# Tuning a helical minibinder against a nucleotidyltransferase domain

One aspartate on a strand of the target meets three side chains of the starting binder at once: a tyrosine and two arginines. The target is a polymerase beta nucleotidyltransferase domain-containing protein from Pseudomonadota, and the binder is a 63-residue, two-helix minibinder. All structures here are computed, so read every effect on binding as a prediction rather than a measurement.

Target sequence: MKKLHLSESEKKIVEHILQKHIPQRVVWAFGSRVHGNVKPYSDLDLAILGDTPLNLAEHADLADDFSESDLPFKVDLVDWNQIDDGFQQIIRENHLILQEKTKAKNDHNQPQ

Starting binder: SEELREAERAFERFMRYYRRRSARLIFHPELYGEEEAAARLRGLNFSLARAERFLEEARRAAQ

The predicted pose of the binder on its target:
């Protein structure tokens, strides 16, 4: 059974930062905090999904907010569109969904 | 132009992140395992190449 190894306070910080910068994106957690053997200083590994990579400004702002936060560990931001198929498969096989797509009801029904 | 200045600032901030992450992957691969560290570094280098192209395009548009 997979479990995300974050405290509730840490999880709230992460969720706040993600909602602030990339609320429209699906975000998966993977790596040691999903498959165990985690230490307090272990990285939090996030895969950022979507049709396109993050633009440069989005990536920089997101990375800076994590770096300036009270989290006791570093956050690695992996853009799904910038990794090879082998690494994508590794992440697909062992991840947890940290942020789901924004309520798509309005987005899904919006005219093009 | 303002778009170029913003692109340059964002690129500098991305480079701080890139240097930090690449150093960790290179000097502490044991945190990830050899194969995964290599895969992560390849992905990070793809992101760098994209950031460099974006900056180049912003410079060209400002000429």
């Amino acid at each position: 059974m997979k479990k995300l190894h974050l405290s509730e306070s840490e999880k709230k910080i992460v969720e706040h930062i993600l909602q602030k910068h990339i609320p429209q994106r699906v975000v998966w957690a993977f790596g040691s905090r999903v498959h165990g053997n985690v230490k307090p200083y272990s990285d939090l590994d996030l895969a950022i999904l979507g049709d396109t990579p993050l633009n440069l400004a989005e990536h920089a702002d997101l990375a800076d907010d994590f770096s300036e936060s009270d989290l006791p560990f570093k956050v690695d931001l992996v853009d799904w569109n910038q990794i090879d198929d082998g690494f994508q498969q590794i992440i697909r096989e062992n991840h947890l969904i940290l942020q789901e797509k924004t309520k798509a009801k309005n987005d899904h029904n919006q005219p093009q | 132009s303002e778009e170029l200045r913003e692109a340059e600032r964002a690129f500098e901030r991305f480079m701080r992140y890139y240097r930090r992450r690449s150093a960790r992957l290179i000097f502490h691969p044991e945190l990830y395992g050899e194969e995964e560290a290599a895969a992560r570094l390849r992905g990070l280098n793809f992101s760098l190449a994209r950031a460099e192209r974006f900056l180049e395009e912003a410079r060209r548009a400002a000429q």

Each step modifies the best design so far, the incumbent, and is compared with it.

## The target's aspartates and Gln82

Step 1 is Tyr17Gln, on binder helix 1. The tyrosine lies against target His59 and Ala63 and hydrogen-bonds to Asp76 and the Leu77 backbone. For this change, the model expects binding to fall. No reliable pose emerges, but glutamine probably cannot match the ring's combination of packing and reach.

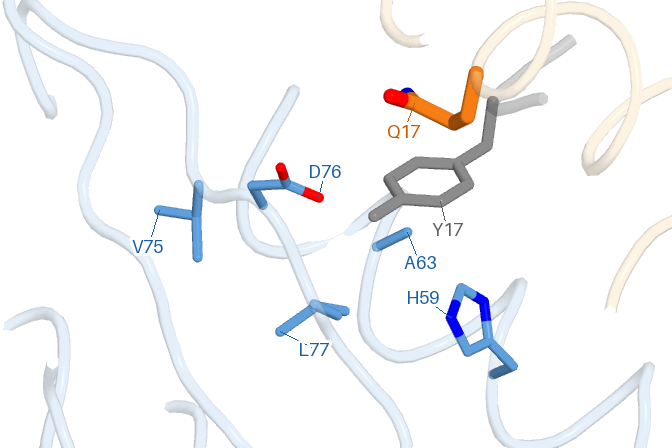
Tyr17Gln, with the old side chain gray, the new one orange, and target His59, Ala63, Asp76 and Leu77 blue. Here and below, any dashes link polar atoms that lie close in one sampled model; only those that persist from model to model count as bonds in the text.

Step 2, Phe46Tyr, alters a helix 2 ring that rests on target Gln82. Following this change, the binder is predicted to hold about as tightly as the incumbent. Tyrosine keeps that contact, and its hydroxyl appears to find no partner. Phe46 stays.

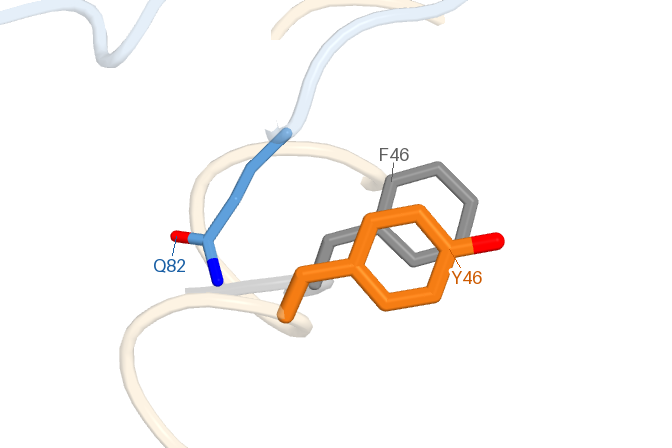
Phe46Tyr beside target Gln82.

Step 3 pairs Arg16Met with Arg21Gln. Binder Arg16 only grazes target Asp64, while Arg21 forms salt bridges to Asp43 and Asp76. After both changes, the modelled binder likely binds as before. Met16 has no lasting contact and Gln21 still leans on Asp76, suggesting that those two bridges are dispensable. Neither change is kept.

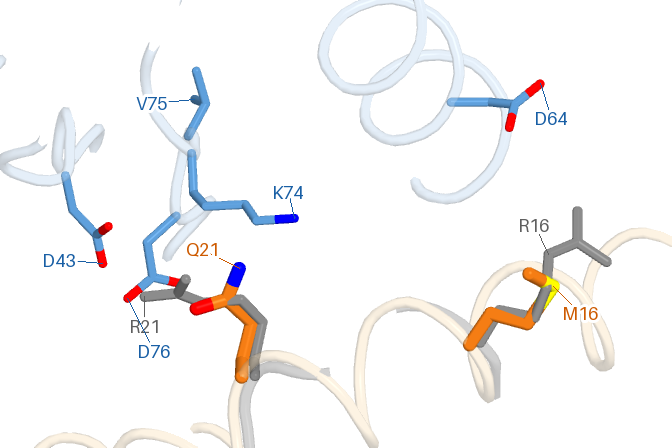
Arg16Met and Arg21Gln with target Asp43, Asp64 and Asp76.

Step 4 is Arg13His. This arginine lies across Ala60 and Asp61 on a target helix, pairing with Asp61 and Asp64. The His13 binder is a far weaker predicted hit than the incumbent. It cannot be placed with confidence, but a short, mostly neutral histidine is presumably a poor partner for two carboxylates.

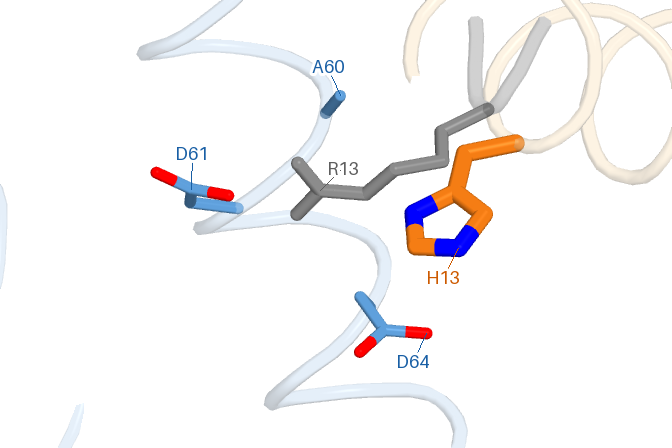
Arg13His with target Ala60, Asp61 and Asp64.

Step 5, Ser47Thr, adds a methyl group to a helix 2 residue that just brushes target Gln82. For this change, the model expects binding to rise sharply, making this the incumbent. Threonine only skims target His59 and Gln82, so the contacts do not explain the gain.

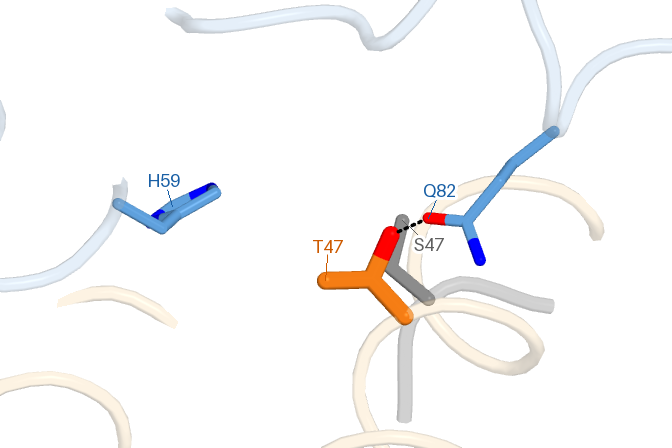
Ser47Thr with target His59 and Gln82.

## Around target Leu56

Step 6 is Phe14Leu, where the binder's ring covers target Leu56 and His59. Following this change, the binder is predicted to hold less tightly. Leucine touches His59 and Ala60 but misses Leu56. Binder Tyr17 also trades its His59 and Asp76 contacts for others, so the larger ring may both cover the patch and position its neighbor.

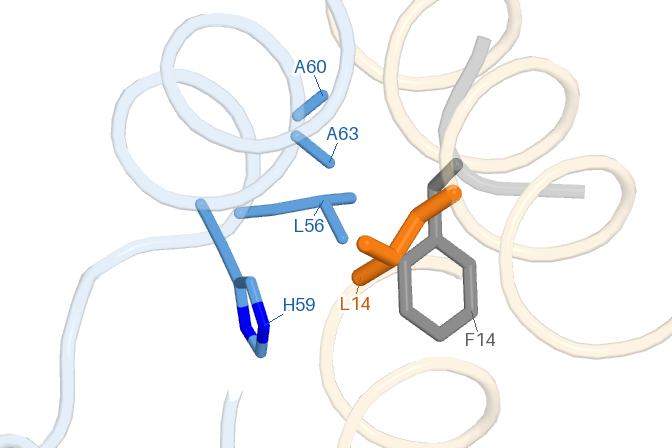
Phe14Leu with target Leu56, His59, Ala60 and Ala63.

Step 7, Phe54Glu, replaces another ring touching target Leu56, this time from helix 2. After this change, the modelled binder likely binds much tighter, and it becomes the incumbent. Glutamate lies against target Asn55 and Leu56 and hydrogen-bonds to the Leu56 backbone. A plausible reason is that backbone NH groups at the start of a helix lack partners, and a carboxylate can satisfy one where a phenyl ring cannot.

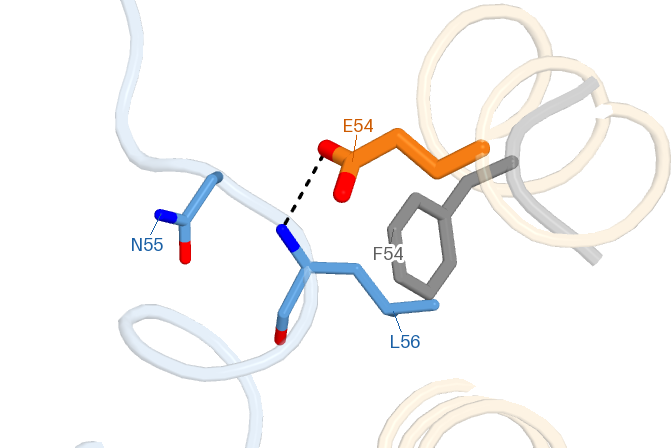
Phe54Glu with target Asn55 and Leu56.

## The Asp76 strand and surrounding loops

Step 8 combines Tyr17Thr and Arg24Trp. The tyrosine spans target His59, Ala63, Asp76 and Leu77, and the arginine pairs with target Asp43. This binder is a much weaker predicted hit than the incumbent. There is no trustworthy pose, and the cost cannot be divided between the two changes.

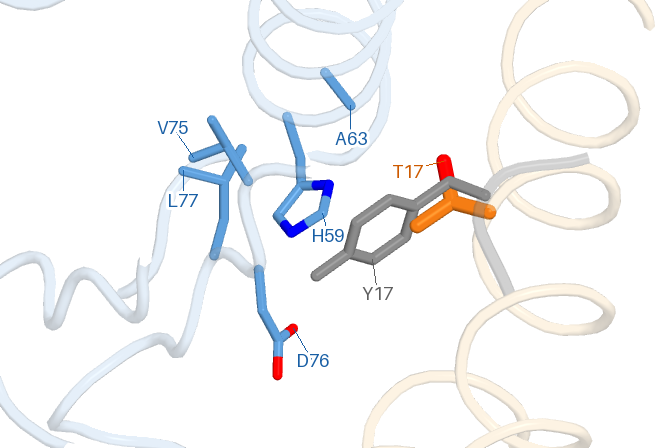
Tyr17Thr with target His59, Ala63, Asp76 and Leu77.

Step 9 is Arg50Gln, at a helix 2 position touching target Pro53 and Gln82. For this change, the model expects binding to hold. Glutamine keeps the Pro53 contact and hydrogen-bonds to Gln82 and the Leu54 backbone, perhaps only replacing bonds those groups would make to water. The incumbent stays.

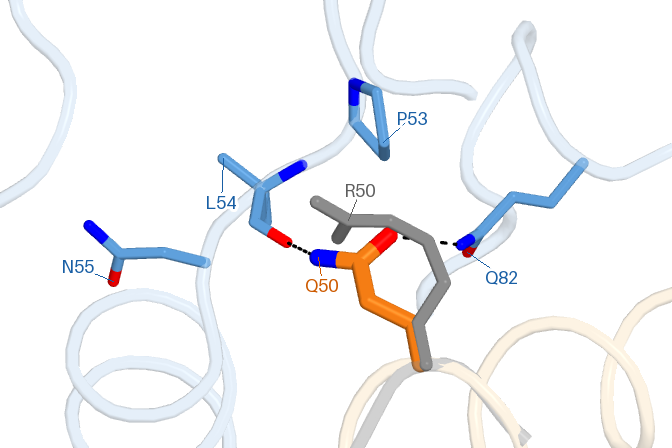
Arg50Gln with target Pro53, Leu54 and Gln82.

Step 10 makes Arg24Asn and Arg42Tyr, whose arginines bridge to target Asp43 and Asp84, respectively. Following these changes, the binder is expected to grip less tightly. Asn24 hardly reaches Asp43, and Tyr42 finds no stable partner. Losing two charge pairs on an acidic surface is the likely cost, though neither change is tested alone.

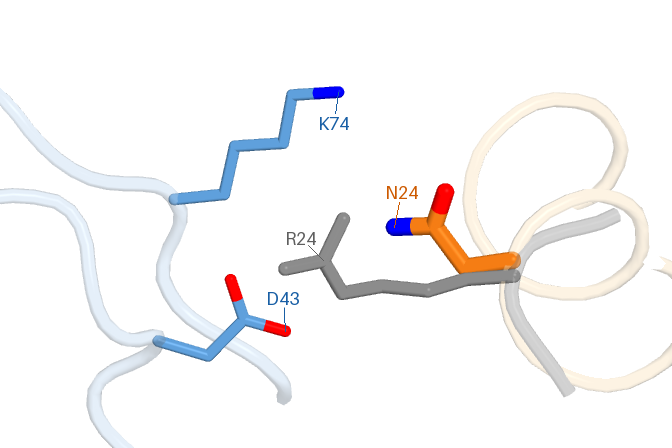
Arg24Asn with target Asp43 and Lys74.

Step 11, Tyr17Asp, returns to the ring that links target His59 and Ala63 with Asp76 and Leu77. After this change, the modelled binder likely binds more loosely. Aspartate merely grazes Ala63, and new salt bridges from binder Arg20 to target Asp43 and Asp76 apparently do not compensate. Like glutamine and threonine, it lacks the long aromatic side chain this spot seems to prefer.

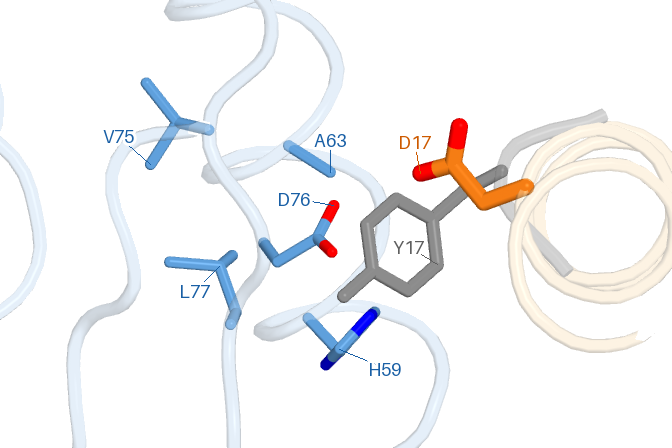
Tyr17Asp with target His59, Ala63, Asp76 and Leu77.

Step 12 is Arg50Asn, shortening the side chain that meets target Pro53 and Gln82. The Asn50 binder is computed to be a hit comparable to the incumbent, and is not kept. Asparagine scarcely reaches either residue, which suggests that position 50 contributes little.

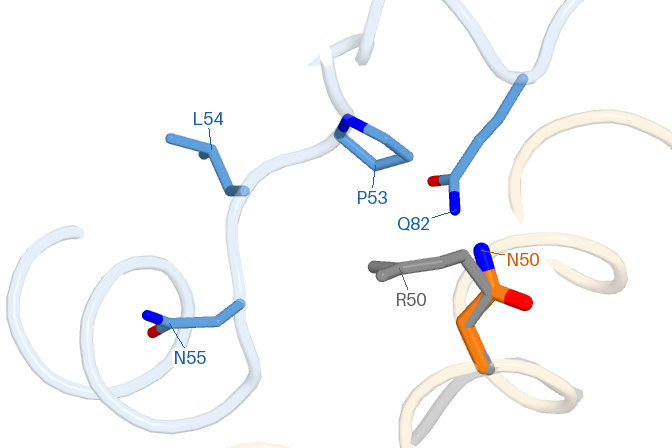
Arg50Asn with target Pro53, Leu54 and Gln82.

## Target Phe87 and the acidic rim

Step 13, Glu36Lys, reverses the charge of a helix 2 residue resting against target Phe87. For this change, the model expects binding to fall steeply. Lysine makes no persistent target contact. Its charge may also sit badly one turn from binder Arg40, although the contacts do not establish that.

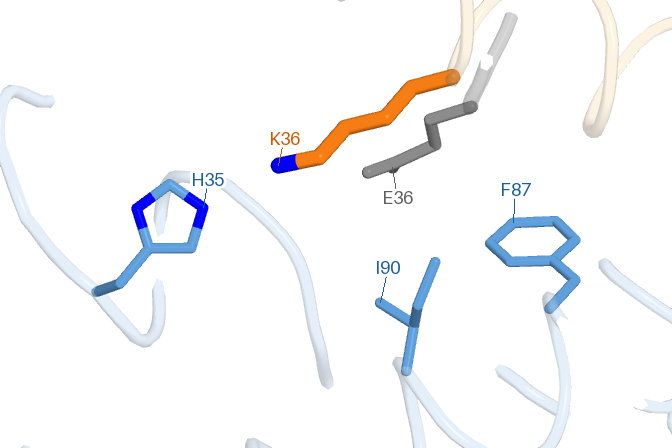
Glu36Lys with target His35, Phe87 and Ile90.

Step 14 is Arg40Pro. The arginine lies against target Phe30 and Phe87 while bridging to Asp45 and Asp76. Following this change, the binder is predicted to hold far less tightly. No dependable pose results. Proline offers neither reach nor charge and probably distorts helix 2, so both contacts and fold may suffer.

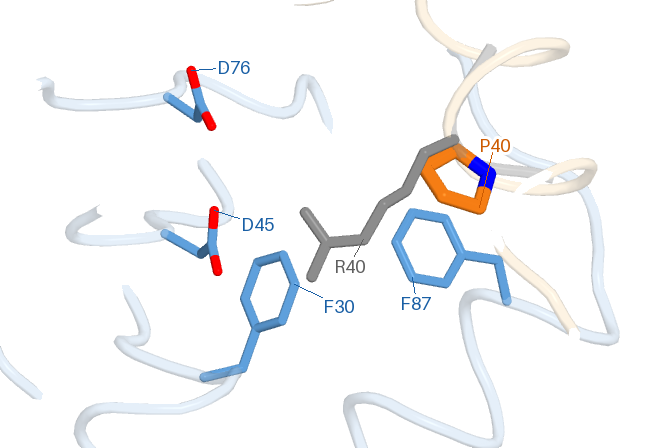
Arg40Pro with target Phe30, Asp45, Asp76 and Phe87.

Step 15, Arg24His, swaps a helix 1 arginine paired with target Asp43. After this change, the modelled binder likely binds as before, and Arg24 stays. Histidine makes only glancing contact with Asp43, so that bridge looks optional. This hints that Arg42Tyr matters more in step 10, though histidine is not asparagine.

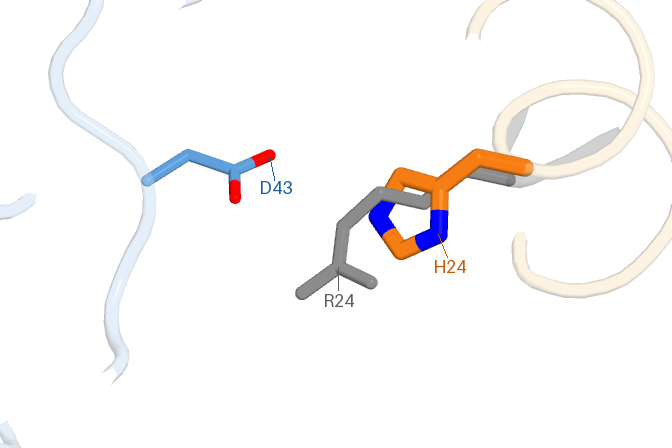
Arg24His beside target Asp43.

Step 16 combines Phe46Arg and Arg50Gln. Both old side chains touch target Gln82, and Arg50 also meets Pro53. This binder is a stronger predicted hit than the incumbent and replaces it. Arg46 retains the Gln82 packing, hydrogen-bonds to that residue's backbone and bridges to target Asp84, while Gln50 only brushes Leu54 and Gln82. Because Arg50Gln alone is neutral on the same incumbent in step 9, the gain probably comes from Arg46.

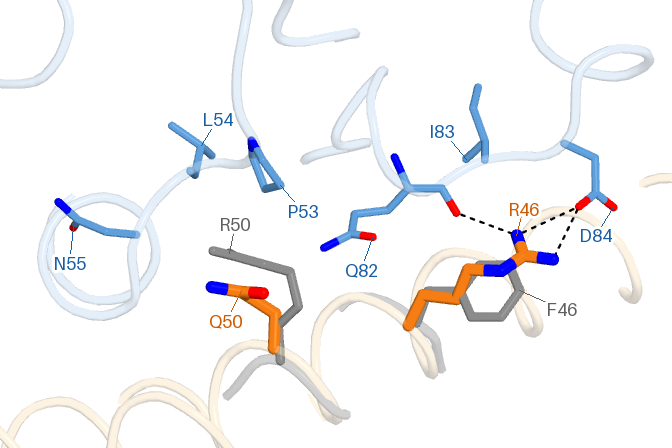
Phe46Arg and Arg50Gln with target Pro53, Leu54, Gln82 and Asp84.

Step 17, Glu36Gln, neutralizes the binder glutamate lying on target Phe87. For this change, the model expects binding to stay level, and Glu36 remains. Glutamine makes the same contact, so a negative charge seems unnecessary here.

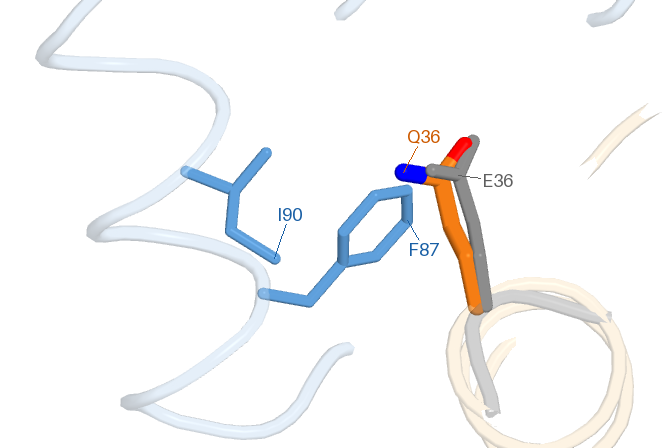
Glu36Gln with target Phe87 and Ile90.

Step 18 pairs Glu36Ser with Thr47Ser. The glutamate rests on target Phe87, and the threonine skims His59, Asp79 and Gln82. Following these changes, the binder is predicted to hold about as tightly as the incumbent, which stays. Ser47 keeps the same faint contacts, while Ser36 nearly loses Phe87, suggesting that lysine's penalty involves more than lost packing. The contacts do not explain why undoing step 5 is tolerated in this setting.

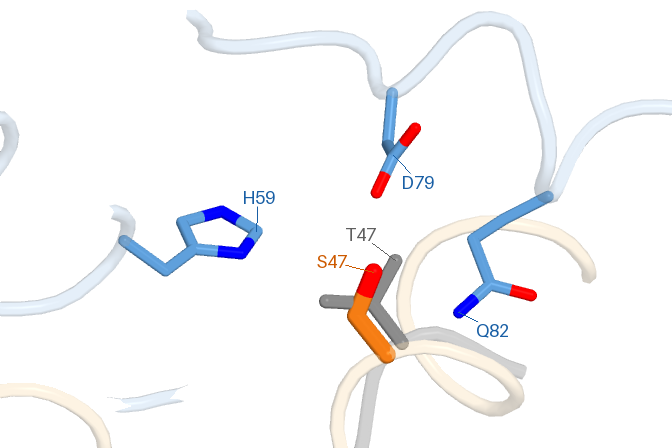
Thr47Ser with target His59, Asp79 and Gln82.

## The whole interface

The best design overall comes from step 16. It carries Phe46Arg, Ser47Thr, Arg50Gln and Phe54Glu, has a confidently modelled interface, and is predicted to bind far better than the start.

Final binder: SEELREAERAFERFMRYYRRRSARLIFHPELYGEEEAAARLRGLNRTLAQAERELEEARRAAQ

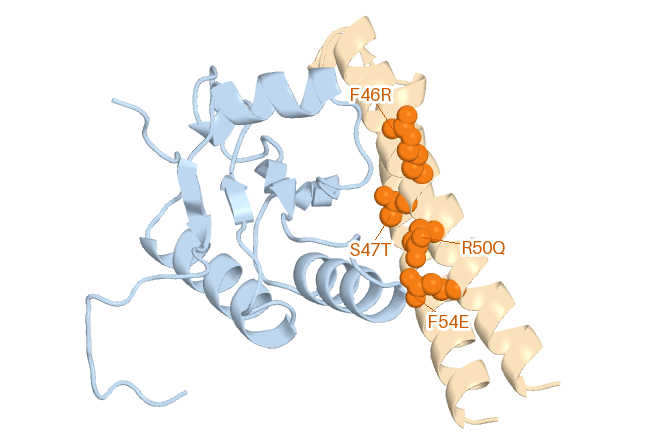
The final complex, with the target pale blue, the binder pale orange, and side chains that differ from the start as orange spheres.

On binder helix 1, the predictions favor aromatic rings at the center: Phe14 over target Leu56 and His59, and Tyr17 reaching from His59 to the Leu77 backbone. Beside them, they favor Arg13 facing the acidic target helix. Smaller replacements fare worse at all three positions.

On helix 2, they favor Arg40 among the target's phenylalanines and aspartates, Arg46 and possibly Arg42 at target Asp84, and Glu54 as an acceptor for the Leu56 backbone. Threonine is a sensible choice at binder position 47, although its benefit seems to depend on context.

Binder positions 16, 21, 24 and 50 allow some variation, and position 36 accepts neutral polar residues. The predictions argue against lysine at 36, proline at 40, and giving up the arginines at 24 and 42 together.